Nanobody recognition of a gastropod sodium/calcium exchanger regulatory protein 1-like

The target is a sodium/calcium exchanger regulatory protein 1-like from Gastropoda, possibly a single domain of it. The site of interest spans helices, strands and loops, and mixes hydrophobic side chains with polar and charged ones.

Target sequence: MALEEIKKKFGGKWKLDRSENFEDFLKEVGANVVMRKLAATSSPEMTISVEGDVIKIVIKSLVMTREENIKLGEEYESEMRGVKLSNVMVYEDGKLKIKSDPITSGYKAQQLDRDVVDGELVQVIKCGDVVCTRIFKKIE

Starting nanobody (VHH) sequence: QVQLQESGGGLVQAGGSLRLSCAASGSDISNYLMGWYRQAPGKQREFVAISALRAALYAGSVKGRFTISRDNAKNTVYLQMNSLEPEDTAVYYCNVELLLGDYWGQGTQVTVSA

In silico complex, binder last:
């Protein structure tokens, strides 16, 4: 079943190792200079678990603490710094894919994909014309 | 729709202390970046301090003298200002960082006399 595959492939505790275009992504989403510097020096820890039919993702960093409890294919709302988003996660082609559409006017849609390649979690975020890649290494 | 209200400003002698408060309403601030900026007459607004969720950052001119803290239960951010100097005289503004712009309070005047 997809949930068992997700638990095996993505489950565990992950630590950010490196990023590409993260400062450009932060500019694209409107972060100011102070926020960009603070976020760029942050090294988030991400914990992914599967409990029943719920995928739980906890992200802790200097700038953010988030917990999301996600059922595949079901719409859920989230908020990031005053912007509300409507999100749907699907599992396709071995990847967790989240499409996020703004509820708040003036914000851009996002696509976030997560895969595990050679033991590293590869997160790709697309927003507008910017593509940001963040690579996490497993620490548990 | 976050609304910010600063308080605690006033007149103090050099070497004295003040504690500024910023009460937020309209949204829970526990997951937001909250900060303090200040503006002296004829000068640009400058960064003072920012409270991240697990750390704080300070401008070099206030480091060691000012401390930012928050009380999420009261939806409030504080700036403790010790060893005040006349150069700290300014209007102090509370700020919340949002993706589509910032919310600012109306400011509170701090005046440090020699």
């Amino acid at each position: 079943m997809a949930l068992e595959e997700i638990k095996k492939k993505f489950g565990g505790k992950w630590k950010l190792d490196r990023s590409e275009n993260f400062e450009d992504f932060l500019k694209e989403v409107g972060a100011n200079v102070v926020m960009r510097k603070l976020a760029a020096t942050s090294s988030p820890e991400m914990t992914i678990s599967v409990e029943g039919d719920v995928i739980k993702i906890v992200i802790k960093s200097l700038v953010m603490t988030r917990e999301e409890n996600i059922k595949l294919g079901e719409e859920y709302e989230s908020e990031m710094r005053g912007v509300k988003l409507s999100n749907v996660m699907v599992y396709e082609d071995g990847k967790l894919k989240i499409k996020s559409d703004p509820i708040t006017s003036g914000y851009k849609a996002q696509q976030l994909d997560r895969d595990v390649v050679d033991g590293e979690l590869v997160q790709v975020i697309k927003c507008g014309d910017v593509v940001c890649t963040r690579i996490f290494k497993k620490i548990e | 729709q976050v609304q910010l209200q600063e308080s605690g400003g006033g007149l103090v002698q050099a070497g004295g202390s003040l504690r500024l408060s910023c009460a937020a309403s309209g949204s829970d601030i526990s997951n937001y970046l909250m900060g303090w900026y200040r503006q002296a007459p004829g000068k640009q607004r400058e960064f003072v301090a920012i409270s991240a969720l697990r750390a704080a950052l300070y401008a070099g001119s206030v480091k060691g003298r000012f401390t930012i803290s928050r009380d999420n239960a009261k939806n409030t951010v504080y700036l403790q200002m010790n060893s005040l100097e006349p150069e700290d005289t300014a209007v102090y503004y509370c700020n919340v960082e949002l993706l589509l712009g910032d919310y600012w309070g109306q400011g509170t005047q701090v005046t440090v006399s020699a």

Numbering is sequential along each chain and follows no antibody scheme. Every structure and binding outcome here is computed, not measured. Each candidate is one mutation of the baseline, the best design so far. The first baseline is the starting nanobody, which the modelling cannot place reliably on the target.

Candidate 1. L100S replaces a CDR3 leucine, whose partners are still unknown, with a small polar residue. Incorporating it is predicted to reduce affinity. The pose stays uncertain, so lost hydrophobic surface is only a tentative explanation.

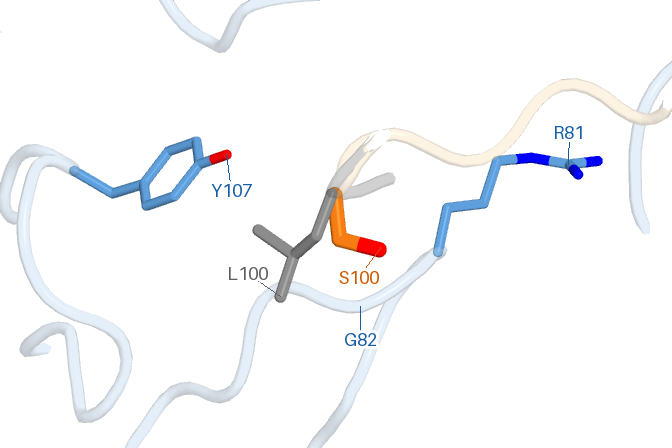
L100S near target R81, G82 and Y107, with the old binder laid onto the new pose, the old side chain gray, the new one orange and target residues blue. Each close-up shows one of several predicted models, with close polar atoms joined by dashes; the description keeps to bonds found in a majority of the models.

Candidate 2. L57R puts a long, positive side chain in place of a CDR2 leucine with no established contacts. The variant is expected to bind less tightly than the baseline. It too lacks a dependable pose, leaving the cause open.

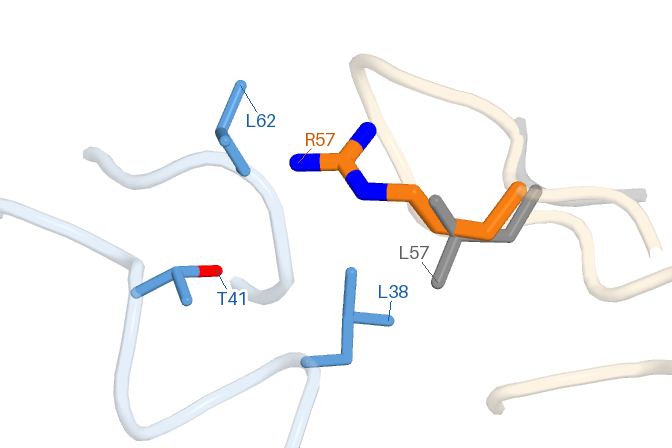
L57R near target L38, T41 and L62.

Candidate 3. L100M exchanges the CDR3 leucine, its contacts still undefined, for flexible methionine. The predicted outcome against the baseline is a wash. No reliable pose emerges, but the contrast with serine suggests that a hydrophobic chain of about leucine's size suits the position.

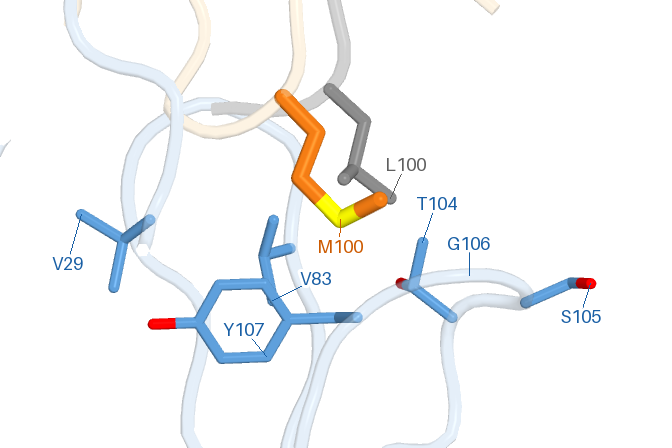
L100M near target V83, G106 and Y107.

Candidate 4. S30I swaps a CDR1 serine, also without known partners, for branched, hydrophobic isoleucine. Predicted affinity stands above that of the baseline, and the mutation is carried forward. The complex now has a credible pose, yet binder I30 makes no consistent contact with the target. The effect may be indirect, perhaps through the shape of CDR1.

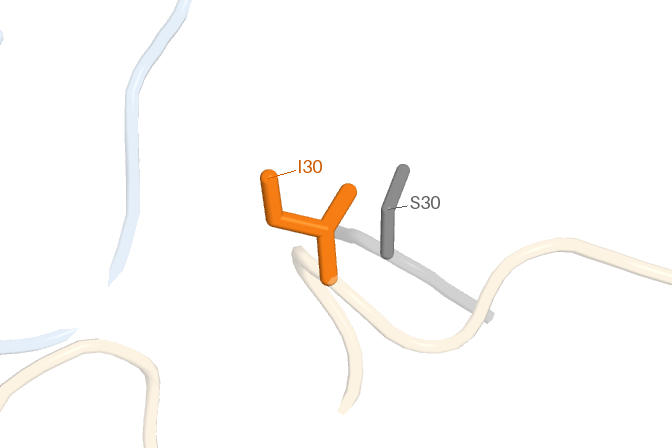
S30I, with no target residue close enough to draw.

Candidate 5. M34I alters a binder methionine in CDR1 that has no persistent contact with the target. Incorporating it is predicted to boost affinity, and it joins the baseline. The isoleucine also stays out of the interface, but binder R54 gains hydrogen bonds to target T65 and the backbone of target M64. Altered packing within the nanobody may position CDR2 better.

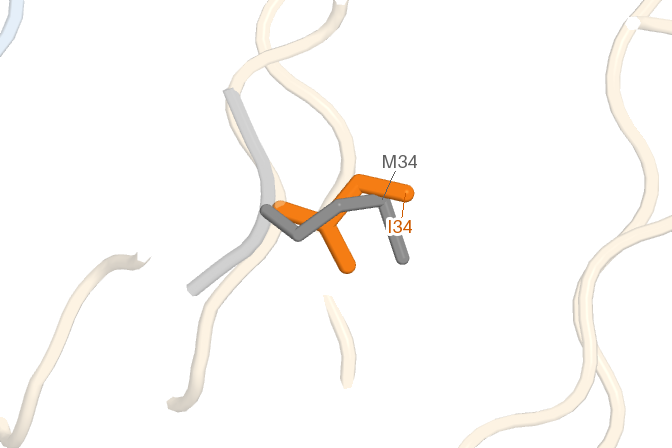
M34I, with no target residue near enough to be shown.

Candidate 6. L98F enlarges a CDR3 leucine that rests against target R81. The variant is expected to bind about as well as the baseline, which is retained. Phenylalanine touches target R81 and G82. Binder E97 gains a salt bridge to target R81 and contact with target M35, but loses its hydrogen bond to target N32. These changes may offset one another.

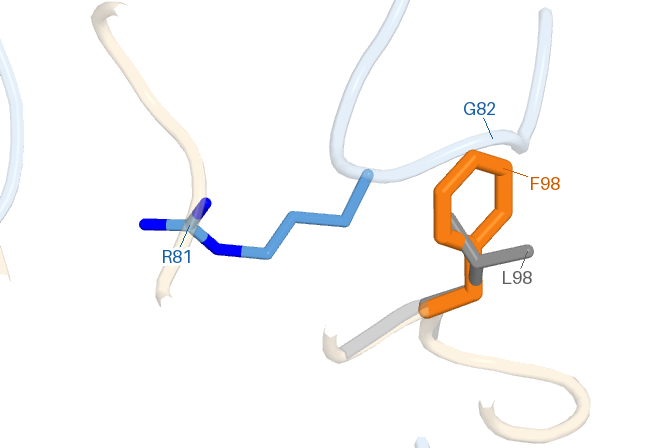
L98F beside target R81 and G82.

Candidate 7. N31S shortens a CDR1 asparagine that lies against target M64 and hydrogen-bonds to the backbone of target T65, while its own backbone bonds to target R81. Relative to the baseline, the predicted outcome is a loss. Serine only grazes target R81, and binder L53 loses its packing against target V63. Serine probably lacks the reach to replace the amide.

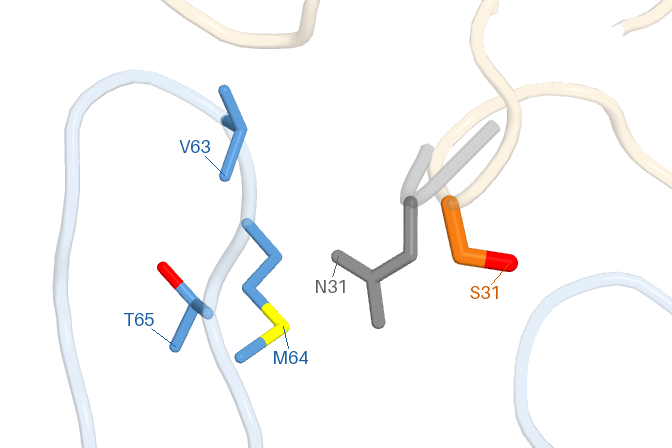
N31S near target V63, M64 and T65.

Candidate 8. N31F substitutes an aromatic ring for the same asparagine, the partner of target M64, T65 and R81. Modelled affinity falls below that of the baseline. Phenylalanine merely brushes target R81, and binder L53 trades its packing on target V63 for a backbone hydrogen bond with it. With both a smaller and a larger residue faring worse, asparagine's length and hydrogen bonding appear to matter together.

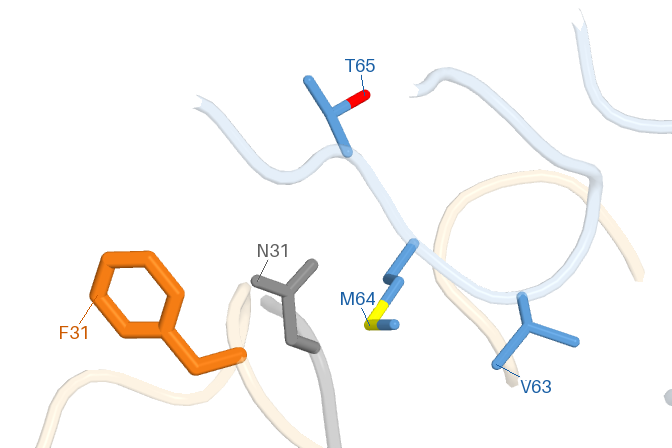
N31F near target V63, M64 and T65.

Candidate 9. A52K introduces a long, positive side chain where a CDR2 alanine meets target V63. Incorporating it is predicted to reduce affinity sharply. The binder no longer has a reliable pose. A close hydrophobic contact probably offers neither room for lysine nor compensation for burying its charge.

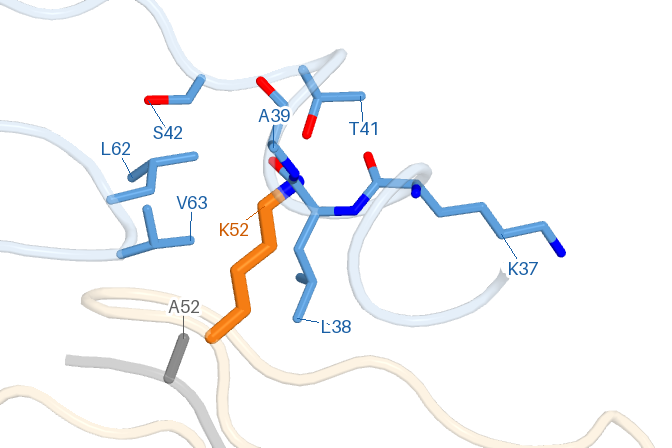
A52K laid onto the earlier design's pose, near target L38, L62 and V63.

Candidate 10. L57V trims the CDR2 leucine, which in this baseline leans on target K37 and L38. By prediction, the variant should bind about as well as the baseline, and it is not adopted. Valine scarcely reaches target L38. Binder L33 gains contact with target V63, and binder E97 exchanges its hydrogen bond to target N32 for a salt bridge to target R81. Leucine's full reach seems dispensable, although the earlier arginine result suggests limits on size or charge.

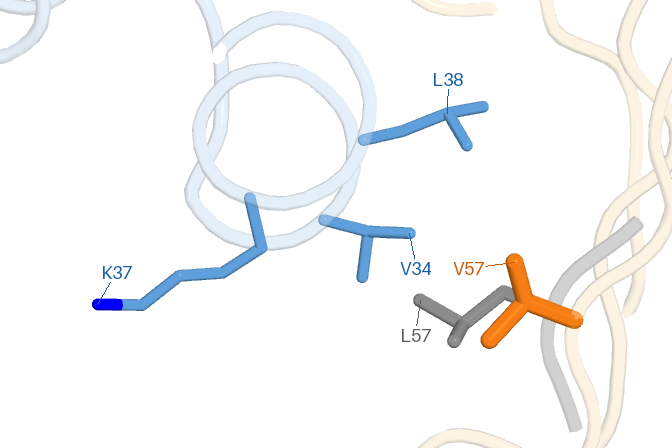
L57V near target V34, K37 and L38.

Candidate 11. L53I moves the branch point of a CDR2 leucine that packs against target V63, M64 and T65 and shares a backbone hydrogen bond with target L62. The computed outcome against the baseline is a loss. Isoleucine keeps only target V63 and M64, and binder N31 loses its hold on target M64, T65 and R81. Branching next to the backbone may disturb the joint fit of CDR1 and CDR2.

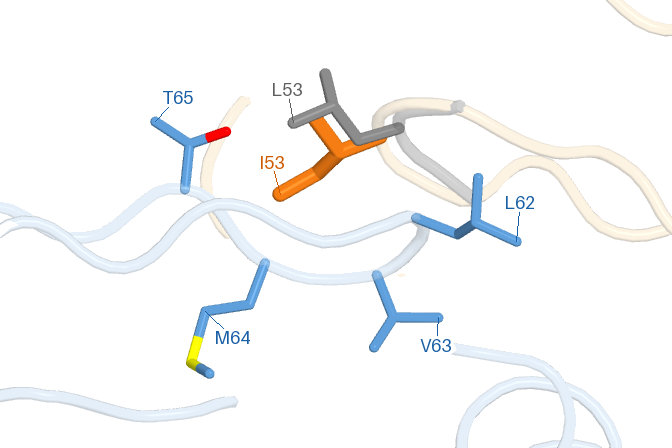
L53I beside target L62, V63, M64 and T65.

Candidate 12. A52D places a short, negative side chain at the alanine that contacts target V63. Predicted affinity stands far below that of the baseline. As with lysine, the pose becomes uncertain. Since opposite charges fare alike, the likely problem is added bulk or buried charge of either sign.

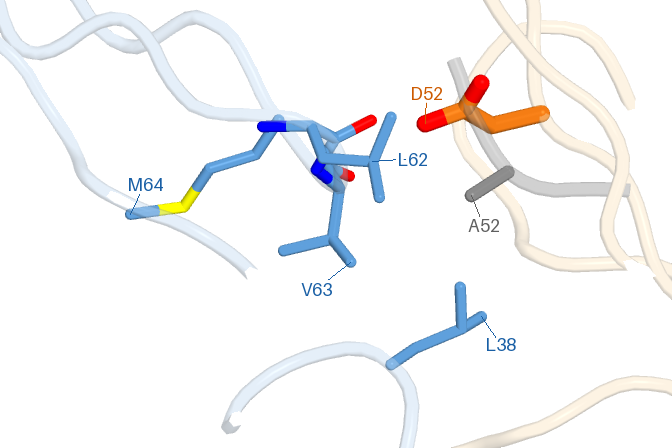
A52D near target L38, L62, V63 and M64.

Candidate 13. L100F enlarges the CDR3 leucine, now seen to lie against target V83, G106 and Y107. Incorporating it is expected to reduce affinity. Phenylalanine keeps those partners, but binder L98 loses target R81 and binder L99 loses target M80. The rigid ring may displace its neighbors. Together with the earlier serine and methionine results, this points to a medium-sized, nonaromatic hydrophobic residue.

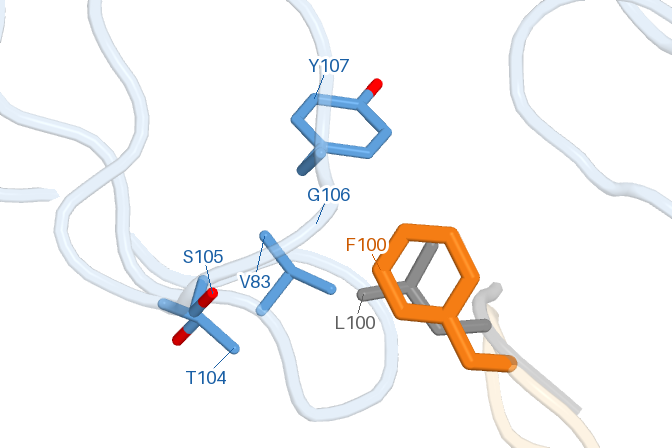
L100F beside target V83, G106 and Y107.

Candidate 14. R54T shortens a CDR2 arginine that hydrogen-bonds to target T65 and the backbones of target S61 and M64. The arginine also packs against target L62 and pairs with it backbone to backbone. The variant is predicted to bind less tightly than the baseline. Threonine retains only a glancing contact with target L62, and binder N31 again loses its partners. Arginine's long reach and multiple hydrogen-bond donors probably anchor this region.

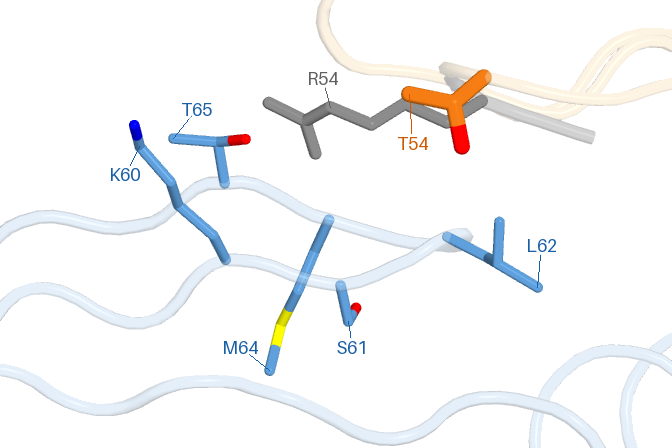
R54T near target S61, L62, M64 and T65.

Candidate 15. I50T puts a smaller, hydroxyl-bearing residue in place of a CDR2 isoleucine that touches target V34. The predicted outcome against the baseline is a large gain, and the mutation is kept. Threonine still touches target V34, while binder L33 gains packing against target V34 and V63. Binder E97 shifts its hydrogen bond to the backbone of target N32. Binder N31 gives up its bond to target R81, and binder L53 its packing on target V63. Reduced bulk may let the hydrophobic surfaces settle together, and no hydrogen bond to the target is seen for the new hydroxyl.

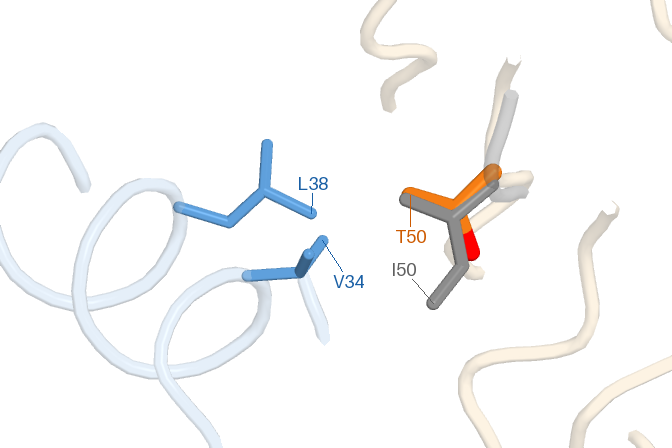
I50T beside target V34 and L38.

Candidate 16. D102K reverses the charge of a CDR3 aspartate that touches and hydrogen-bonds to target N32. Computed affinity stands below that of the baseline. Lysine makes little contact with target N32, and binder L33 loses target V34 and V63. Binder N31 regains its bond to target R81, binder L57 regains target L38, and binder E97 reverts to its earlier bond with target N32. The short hydrogen-bond acceptor probably helps hold the improved arrangement.

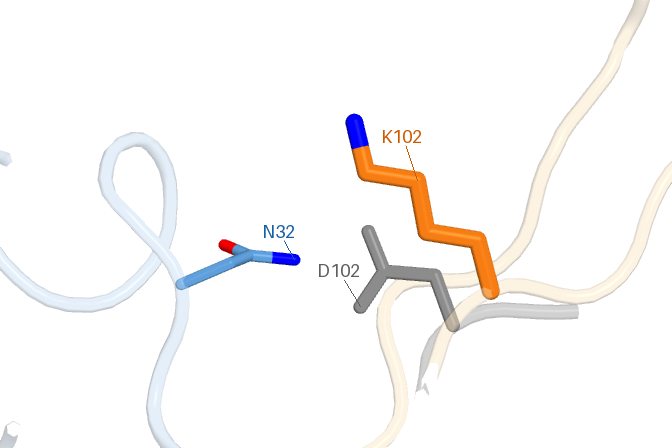
D102K near target N32.

The best design overall is candidate 15, combining S30I, M34I and I50T. It is predicted to bind far better than the starting nanobody, with a confidently modelled interface.

Final sequence: QVQLQESGGGLVQAGGSLRLSCAASGSDIINYLIGWYRQAPGKQREFVATSALRAALYAGSVKGRFTISRDNAKNTVYLQMNSLEPEDTAVYYCNVELLLGDYWGQGTQVTVSA

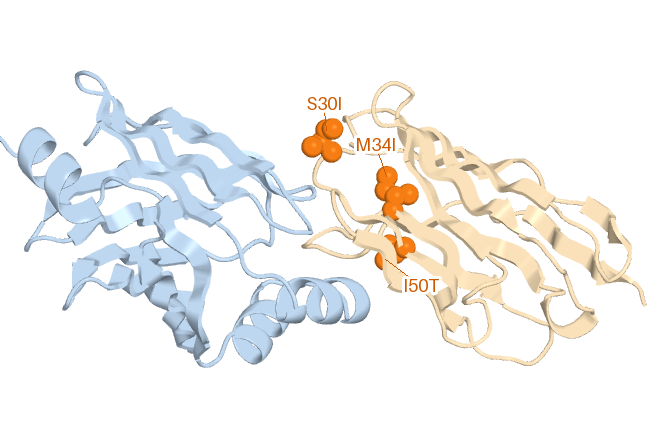
The final complex, with the target pale blue, the binder pale orange and side chains that differ from the start as orange spheres.

The predictions favor a binder that combines close hydrophobic packing with well-placed hydrogen bonds. Along target S61 to T65, they favor a small nonpolar residue at binder position 52, leucine at 53, arginine at 54 and asparagine at 31. Against the helix bearing target V34, they favor compact threonine at binder 50, with binder L33 and F47 also in contact. Binder 57 accepts leucine or valine. Isoleucines at binder 30 and 34 appear to help indirectly.

In CDR3, binder L99 and L100 cover the surface around target V83 and Y107, binder E97 forms a salt bridge to target R81, and binder D102 bonds to target N32. Of these, positions 99 and 97 are untested by mutation. Binder 98 tolerates leucine or phenylalanine. Above all, the predictions argue against bulk or charge at binder 52. They also disfavor serine or phenylalanine at 31 and 100, isoleucine at 53, shortening to threonine at 54, arginine at 57 and lysine at 102.